# Nanobody edits against a Pseudoclavibacter DUF448 domain-containing protein

The target, a DUF448 domain-containing protein from Pseudoclavibacter: MSSVRTCVGCRSRSERSQLLRVVLRQGSLEVDISASLPGRGAWIHPTAECTKLAIERRAFLRAFKTGKVDTEALSRHASTLEQGERTAPTTRKG

The starting nanobody binder, numbered sequentially like the target: QVQLVESGGGLVQAGGSLRLSCAASGRTSSINLMGWFRQAQGKEREFVATIIPRNDITYYTNSVKGRFTISRDDATNTVYLQMNSLKPEDTAIYYCAAVTSGVVSITNSPSSYDYWGQGTQVTVSS

Structure prediction before any mutation:
Amino acid sequence: MSSVRTCVGCRSRSERSQLLRVVLRQGSLEVDISASLPGRGAWIHPTAECTKLAIERRAFLRAFKTGKVDTEALSRHASTLEQGERTAPTTRKG
Amino acid sequence: QVQLVESGGGLVQAGGSLRLSCAASGRTSSINLMGWFRQAQGKEREFVATIIPRNDITYYTNSVKGRFTISRDDATNTVYLQMNSLKPEDTAIYYCAAVTSGVVSITNSPSSYDYWGQGTQVTVSS
């Protein structure tokens, strides 16, 4: 059985089989690889572009409530996703 | 326990290709995700590509997208990294790694990975 979820990065709807489930565990955002853990989840395409968009738009803070997410670590990670090229931010399609 | 053994590294000229292999043994049914990391001299270990064996979802760091391909062989529990259009910047020790806990940090931090291979050197000359 498949169902559609909205990617928190690009806001497009996709079948959940094409998305990763993200959970907040002990202050850390983690991919729930089998999508089997209890609790609230957010869904995202498995691409650097959607990860960067979600961080820039603070989508994980909205999904899991502010104050429980380490935004500094996320921002550092987002900056590494475009290493080697310094251009205006662009949206990439996966 | 899981053991990972990399092979396929070496010296290659810029623009060339290499194929790395990572053979997994032991309790391989416990592996949720496998991936490749690399560490250049003086730098921190960074993720390169990952694959989820269950559904073949792959994920790449931007600097290798379009040039590197991660794949796996179900029958042998072996993961490959096909590296094309190699650049001197790709020079590093390449490590195979596996996750057995069912979760991995969204930042693909090395601390999420339970098992690591010994590493194989890739050197790209100009």

Every structure here is predicted, and every verdict on binding is computed from those structures rather than measured.

## 1. Val103Leu

Q: In the binder's CDR3 loop, Val103 rests against target Glu30. Does Val103Leu damage binding?

A: It doesn't; predicted binding improves. Leucine keeps that contact and also reaches target Arg25, Asp32 and Leu37, probably because its longer side chain covers more surface. This candidate becomes the parent sequence, on which further edits are made.

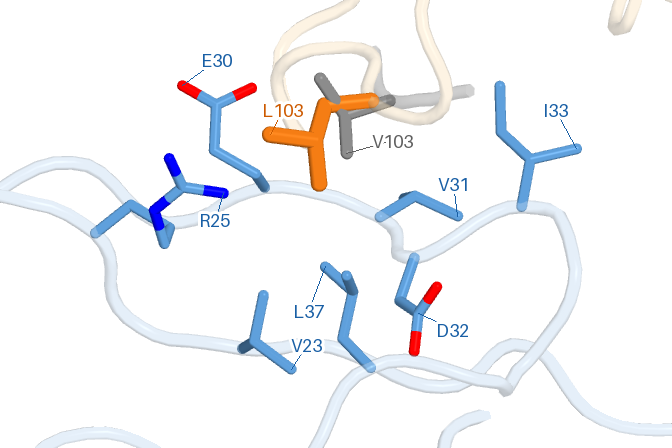
Val103Leu near target Arg25, Glu30, Asp32 and Leu37, with the old side chain gray, the new one orange and target residues blue. These views use one predicted model apiece and draw its polar contacts as dashes; a bond that most other predictions lack is treated as absent in the text.

## 2. Ile106Val

Q: Binder Ile106, in CDR3, packs against target Val22, Leu29 and Phe60 and makes a backbone hydrogen bond with Leu29. How does the Ile106Val variant bind compared with the parent sequence?

A: Much more weakly, by prediction. The binder shifts, and valine touches only target Ala73. It seems too short to fill this hydrophobic patch. Ile106 stays.

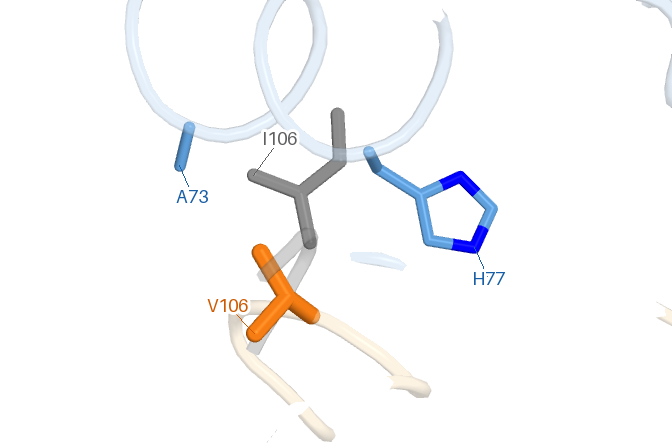
Ile106Val near target Ala73 and His77, with the old binder laid onto the new pose.

## 3. Ser112Thr

Q: Binder Ser112, in CDR3, only grazes target Glu30. How's binding affected by Ser112Thr?

A: Very negatively, in the model. Threonine finds no steady partner and the binder moves. So faint an original contact does not explain so large a loss. Serine is kept.

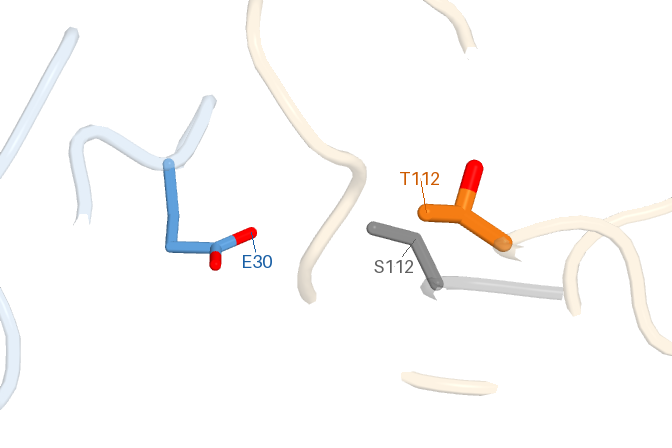
Ser112Thr with target Glu30.

## 4. Asp56Thr/Ser105Asp

Q: Binder Asp56, in CDR2, brushes target Lys93, while Ser105, in CDR3, hydrogen-bonds through its backbone to target Glu30. Does Asp56Thr/Ser105Asp show enhanced affinity over the parent sequence?

A: Yes, predicted affinity is enhanced. Thr56 has no steady contact, and Asp105 keeps the backbone bond despite lying near the like charge of Glu30. The binder resettles: its Tyr59 leaves target Pro46 and Thr47, and its Arg54 gains hydrogen bonds to the backbone of target Arg16 and Leu19. The new fit may explain the gain, though this candidate cannot separate the edits. Both enter the parent sequence.

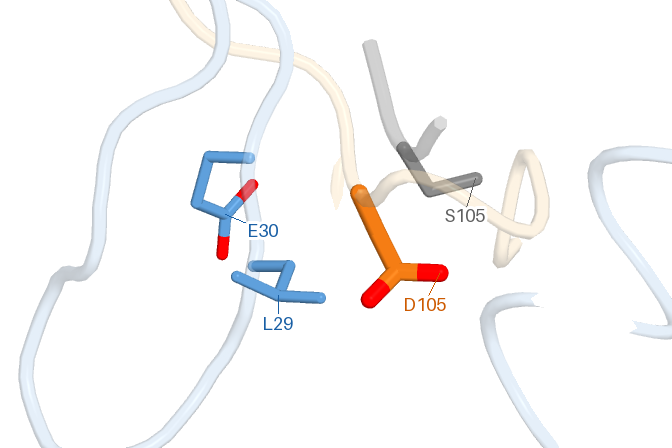
Ser105Asp beside target Leu29 and Glu30.

## 5. Asp105Ser

Q: Binder Asp105 bonds through its backbone to target Glu30, close to that residue's negative charge. Is binding worse or better with Asp105Ser, which restores serine while keeping Thr56?

A: Far worse, as computed. Serine hardly reaches Glu30, the pose changes, and binder Arg54 loses its bonds to target Arg16 and Leu19. Aspartate thus matters in this background, perhaps by holding the loop in shape, and it stays.

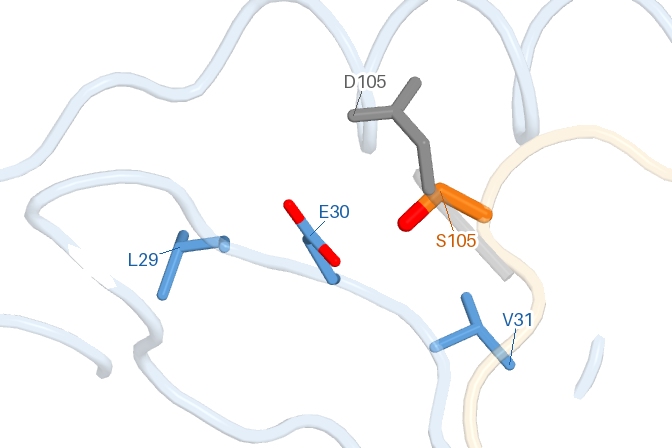
Asp105Ser beside target Leu29, Glu30 and Val31.

## 6. Leu33Phe/Leu103Gln

Q: Binder Leu33, in CDR1, touches target Ile33, and binder Leu103 lies against target Glu30, Asp32 and Leu37. What does Leu33Phe/Leu103Gln do to binding?

A: It severely impairs predicted binding, and no reliable complex emerges. Added bulk at binder position 33 or added polarity at 103 could be responsible. Neither edit is kept.

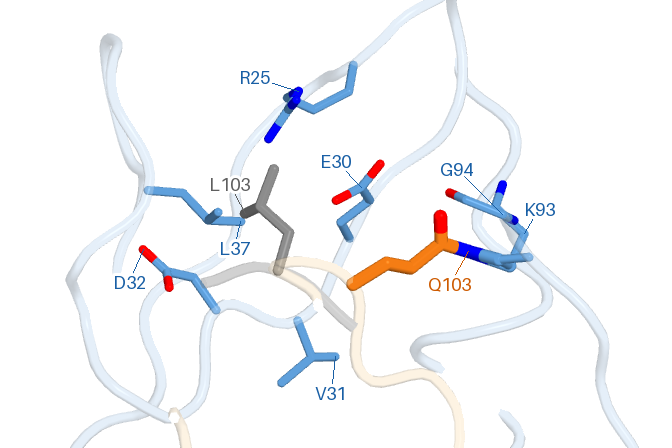
Leu103Gln with target Arg25, Glu30, Asp32 and Leu37.

## 7. Tyr59Gln

Q: Binder Tyr59, in CDR2, now sits against target His77, Thr80 and Leu81. Does Tyr59Gln damage binding?

A: It does; predicted binding suffers badly, and the binder cannot be placed with confidence. A flexible amide probably cannot replace the broad ring lying against the end of this target helix. Tyrosine remains.

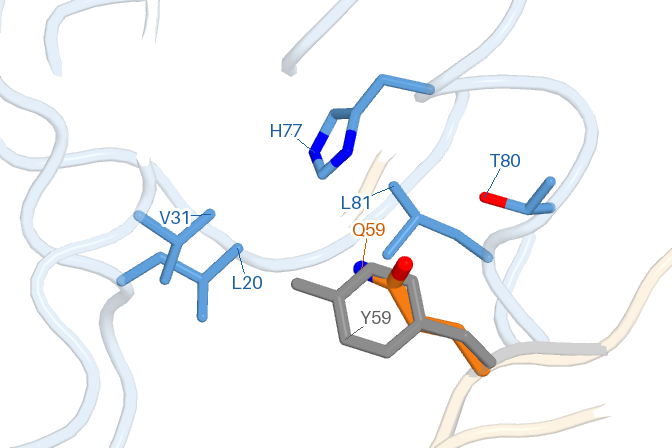
Tyr59Gln laid onto the earlier pose, near target His77, Thr80 and Leu81.

## 8. Ile106Tyr

Q: Binder Ile106 now contacts target Val22, Leu29, Ala73 and His77, with backbone hydrogen bonds to Leu29 and His77. How does Ile106Tyr bind compared with the parent sequence?

A: It is expected to bind far more weakly, and its placement is uncertain. Since smaller valine also fares badly, the space between the target's strands and helix appears closely matched to isoleucine, which stays.

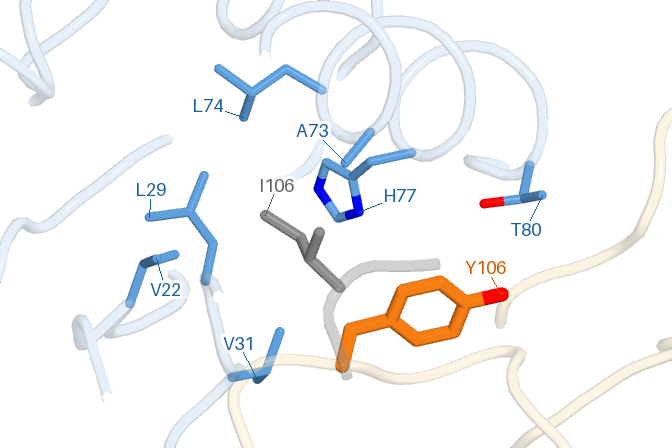
Ile106Tyr laid onto the earlier pose, among target Val22, Leu29, Ala73 and His77.

## 9. Thr107Asn

Q: Binder Thr107, in CDR3, leans on Ala73 and Arg76 in a target helix. How's binding affected by Thr107Asn?

A: Positively, the prediction says. Asparagine still touches Ala73 and adds hydrogen bonds to the backbone of target Ala73 and His77. Its amide likely suits this stretch of main chain well enough to outweigh the packing lost by binder Phe47 and Ile106. Asn107 joins the parent sequence.

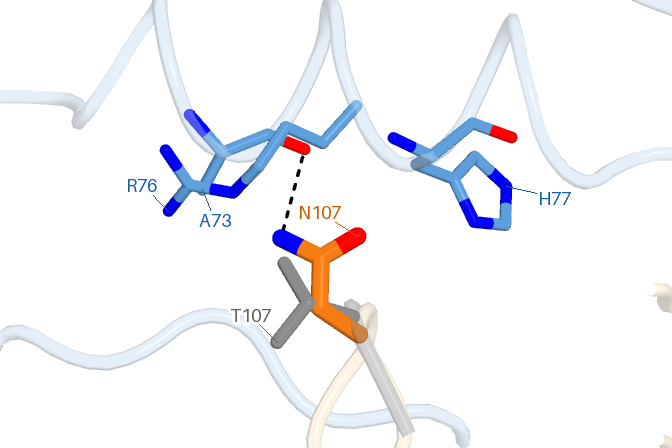
Thr107Asn beside target Ala73, Arg76 and His77.

## 10. Gly102Asp/Leu103Lys

Q: In CDR3, binder Gly102 pairs backbone to backbone with target Ile33, and binder Leu103 covers target Glu30, Asp32 and Leu37. Does Gly102Asp/Leu103Lys show enhanced affinity?

A: No, predicted affinity is greatly diminished, with no trustworthy pose. Lysine might seem a natural partner for the target's acids, but the pair also removes leucine's packing and puts a side chain where glycine has none. The blame cannot be divided, and both edits are dropped.

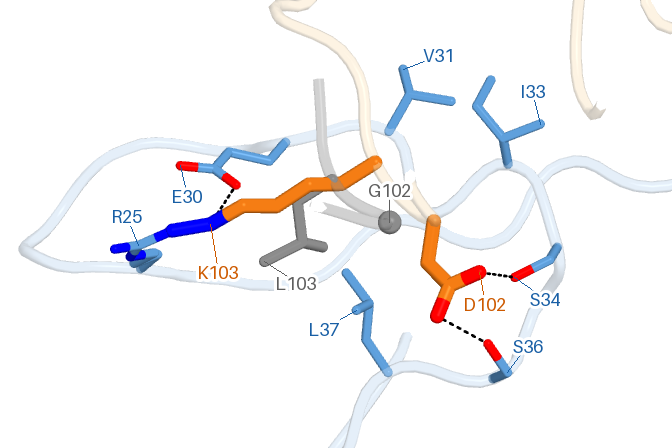
Gly102Asp/Leu103Lys near target Arg25, Glu30, Ile33 and Leu37.

## 11. Tyr59Glu

Q: The ring of binder Tyr59 contacts target His77, Thr80 and Leu81. Is binding worse or better with Tyr59Glu?

A: Much worse by prediction, and the model settles on no clear complex. Uncharged glutamine fares similarly, so losing the ring is a likelier cause than gaining a charge. The parent sequence stands.

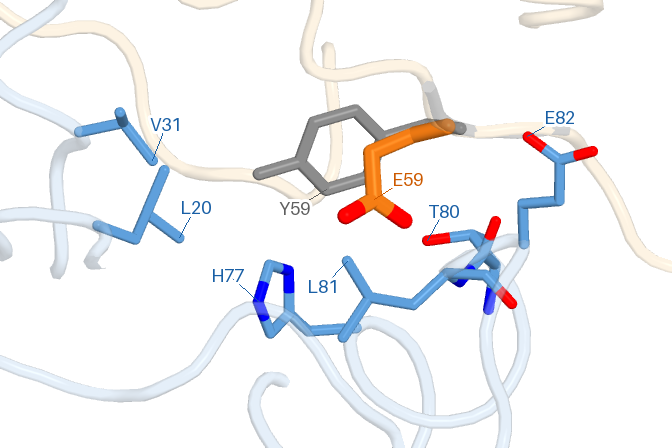
Tyr59Glu laid onto the earlier pose, near target His77, Thr80 and Leu81.

## 12. Val99Leu

Q: Binder Val99, early in CDR3, touches target Ile33. What does Val99Leu do to binding?

A: It leaves predicted binding about the same. Leucine meets the same Ile33 and nothing new, suggesting that either aliphatic side chain serves. Valine is retained.

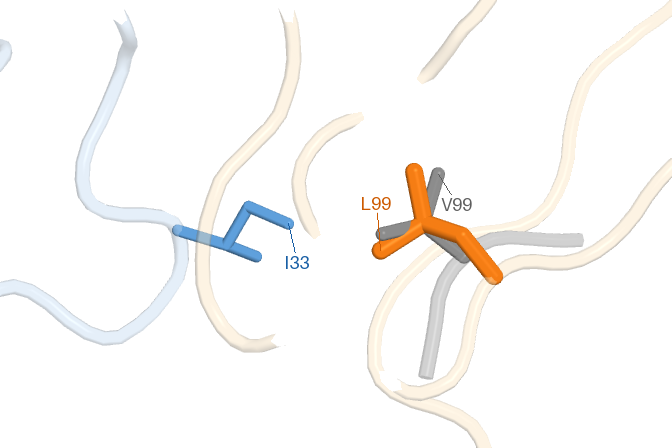
Val99Leu against target Ile33.

## 13. Gly102Leu

Q: Binder Gly102 meets the target through its backbone bond with Ile33. Does Gly102Leu damage binding?

A: It does; computed binding falls steeply, and no dependable pose is found. A side chain here may crowd the target or restrict a backbone shape that glycine adopts easily. Glycine stays.

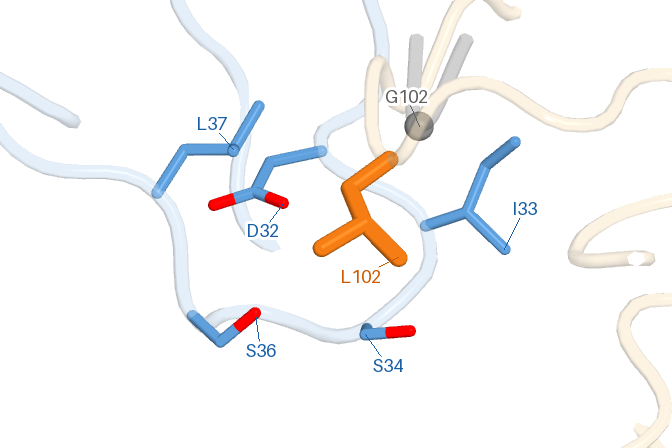
Gly102Leu laid onto the earlier pose, near target Asp32, Ile33, Ser34 and Leu37.

## 14. Tyr59Val

Q: Binder Tyr59 spans target His77, Thr80 and Leu81. How does Tyr59Val bind compared with the parent sequence?

A: More weakly in the model, though the loss is milder than with glutamine or glutamate. Valine makes no lasting contact, and its binder neighbors Thr58 and Tyr60 lose hydrogen bonds to target Glu82 and Thr80, respectively. Hydrophobicity without the ring's reach seems insufficient, and Tyr59 is kept.

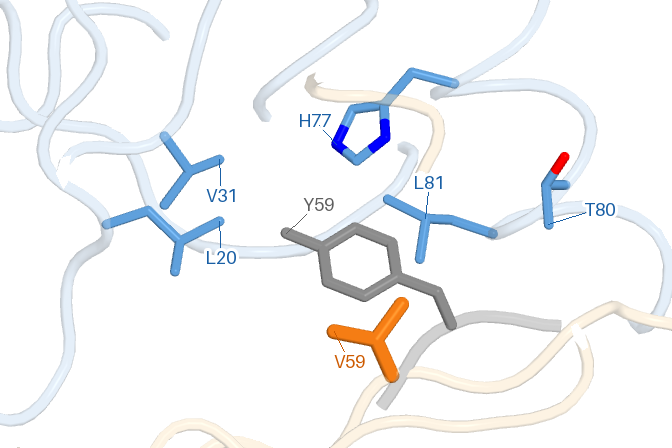
Tyr59Val near target His77, Thr80 and Leu81.

## 15. Gly102Asn

Q: Binder Gly102 has no side chain and bonds to the main chain of target Ile33. How's binding affected by Gly102Asn?

A: Very negatively, as modelled. Asparagine keeps the bond and even adds contact with target Leu37, while binder Thr58 loses a hydrogen bond to target Glu82. These contacts hardly explain the size of the drop; strain in the loop might. The edit is discarded.

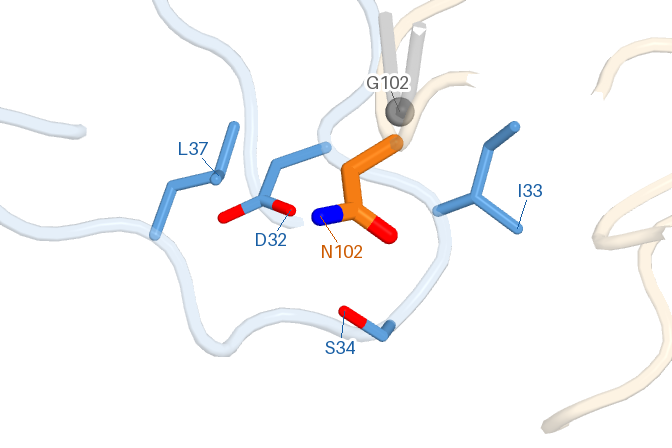
Gly102Asn near target Asp32, Ile33, Ser34 and Leu37.

## 16. Gly102Val

Q: Starting again from binder Gly102 and its backbone pairing with target Ile33, does Gly102Val show enhanced affinity?

A: No, expected affinity is sharply diminished. Valine preserves the pairing and touches target Leu37, but the binder shifts and its Arg54 lets go of target Arg16, Leu19 and Ala35. Polar and nonpolar replacements both cost heavily, which points to a need for glycine's small size or flexibility. Gly102 remains.

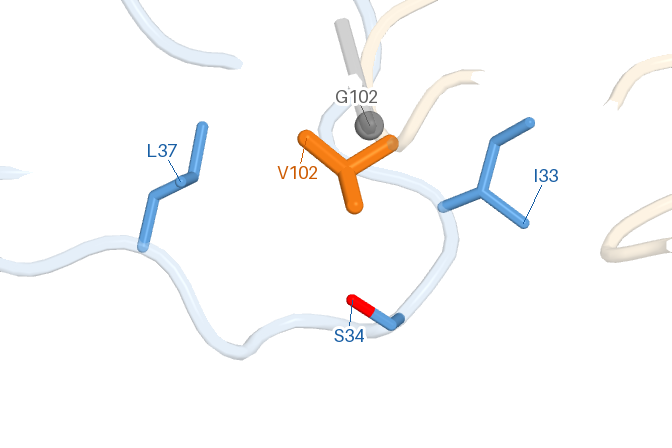
Gly102Val beside target Ile33, Ser34 and Leu37.

## 17. Leu103Gln

Q: Binder Leu103 packs against target Glu30, Asp32 and Leu37. Is binding worse or better with Leu103Gln on its own?

A: Far worse, by prediction. Glutamine holds no steady contact, the binder moves, and its Arg54 loses target Arg16, Leu19 and Ala35. Despite the acids nearby, this spot seems to reward nonpolar packing. The edit could by itself account for the loss in candidate 6, leaving Leu33Phe unjudged. Leucine stays.

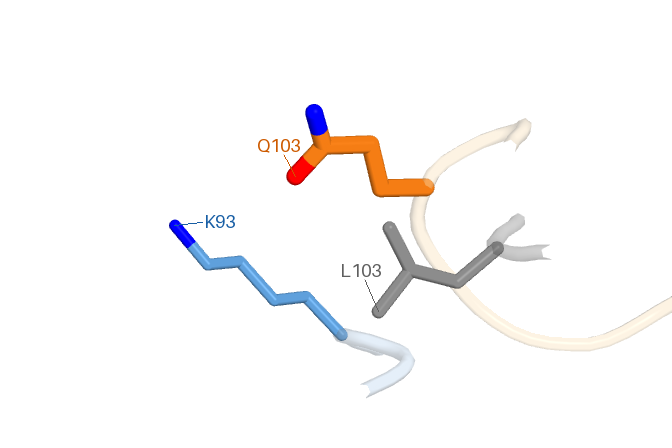
Leu103Gln with target Lys93, the old binder laid onto the new pose.

## 18. Asp105Glu

Q: Binder Asp105 lies close to target Glu30 and bonds to it through the backbone. What does Asp105Glu do to binding?

A: It strongly impairs predicted binding. The like charges stay close, but the backbone bond disappears. Binder Arg54 and Asn55 also lose their bonds to target Leu19, and Arg54 its bond to target Arg16. Taken with the serine result, this suggests that aspartate's particular geometry matters and negative charge alone is not enough. Asp105 is kept.

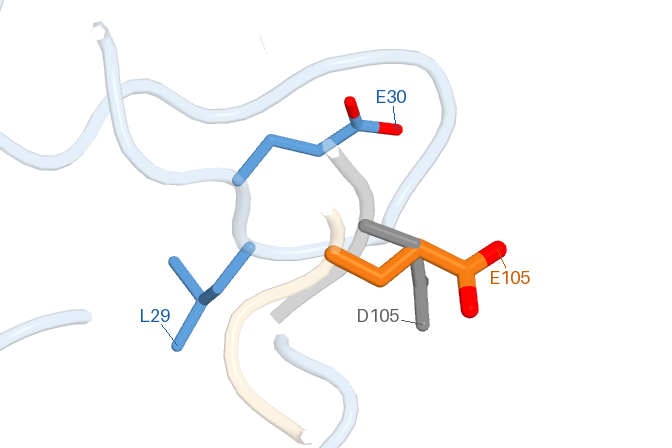
Asp105Glu beside target Leu29 and Glu30.

## 19. Arg54Gln

Q: Binder Arg54, in CDR2, hydrogen-bonds to the backbone of target Arg16 and Leu19 and rests on target Ser34 and Ala35. Does Arg54Gln damage binding?

A: It does; predicted binding suffers. Glutamine retains only the Ser34 contact, probably because it lacks arginine's reach and its array of hydrogen-bond donors. Arginine stays.

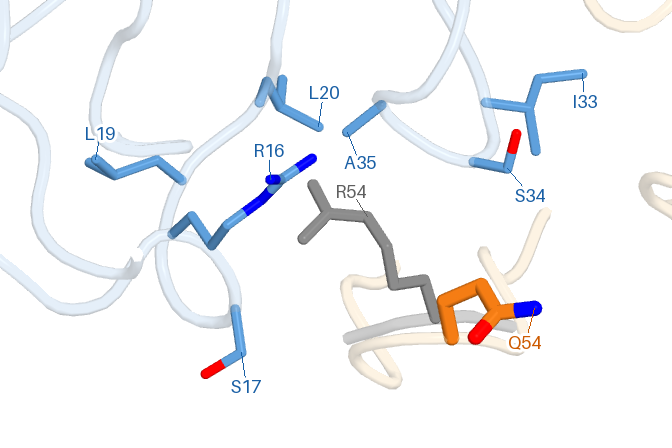
Arg54Gln near target Arg16, Leu19, Ser34 and Ala35.

## What the predictions favor

The best design is candidate 9, which carries Asp56Thr/Val103Leu/Ser105Asp/Thr107Asn. Its interface is modelled with confidence, and it is predicted to bind far better than the starting nanobody.

Its sequence: QVQLVESGGGLVQAGGSLRLSCAASGRTSSINLMGWFRQAQGKEREFVATIIPRNTITYYTNSVKGRFTISRDDATNTVYLQMNSLKPEDTAIYYCAAVTSGLVDINNSPSSYDYWGQGTQVTVSS

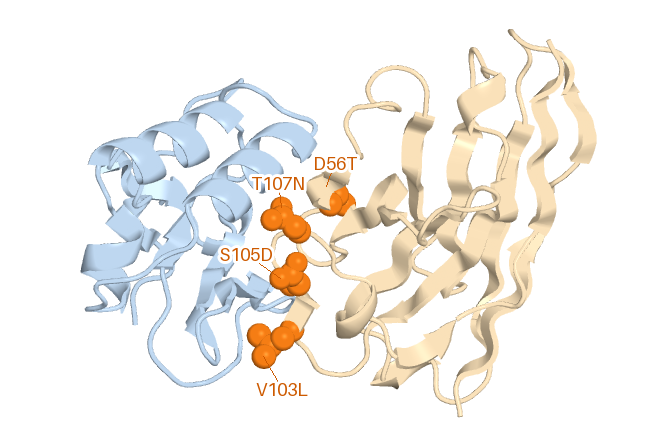
The whole final complex, with the target pale blue, the binder pale orange and the side chains that differ from the start as orange spheres.

The predictions favor a CDR3 that runs along target Leu29 to Ile33, pairing backbones through binder positions 102, 104 and 106. In that loop they prefer glycine at 102, leucine at 103 to reach target Leu37, and aspartate at 105 despite the nearby target Glu30. Isoleucine at 106 fits against target Val22, Leu29 and His77, and asparagine at 107 bonds to the helix backbone. Target Ile33 gathers nonpolar contacts from binder Leu33, Val104 and position 99, where valine and leucine serve about equally.

In CDR2, they favor a long hydrogen-bond donor, arginine, at 54 for the backbone of target Arg16 and Leu19, and tyrosine's broad ring at 59 for target His77, Thr80 and Leu81. Thr56 comes along without evidence of a benefit of its own.

They disfavor every side chain tried at binder position 102, glutamine at 103 or 54, serine or glutamate in place of Asp105, a smaller or bulkier residue at 106, and loss of the ring at 59. Even a mild edit at the interface's edge, such as Ser112Thr, can carry a large predicted cost.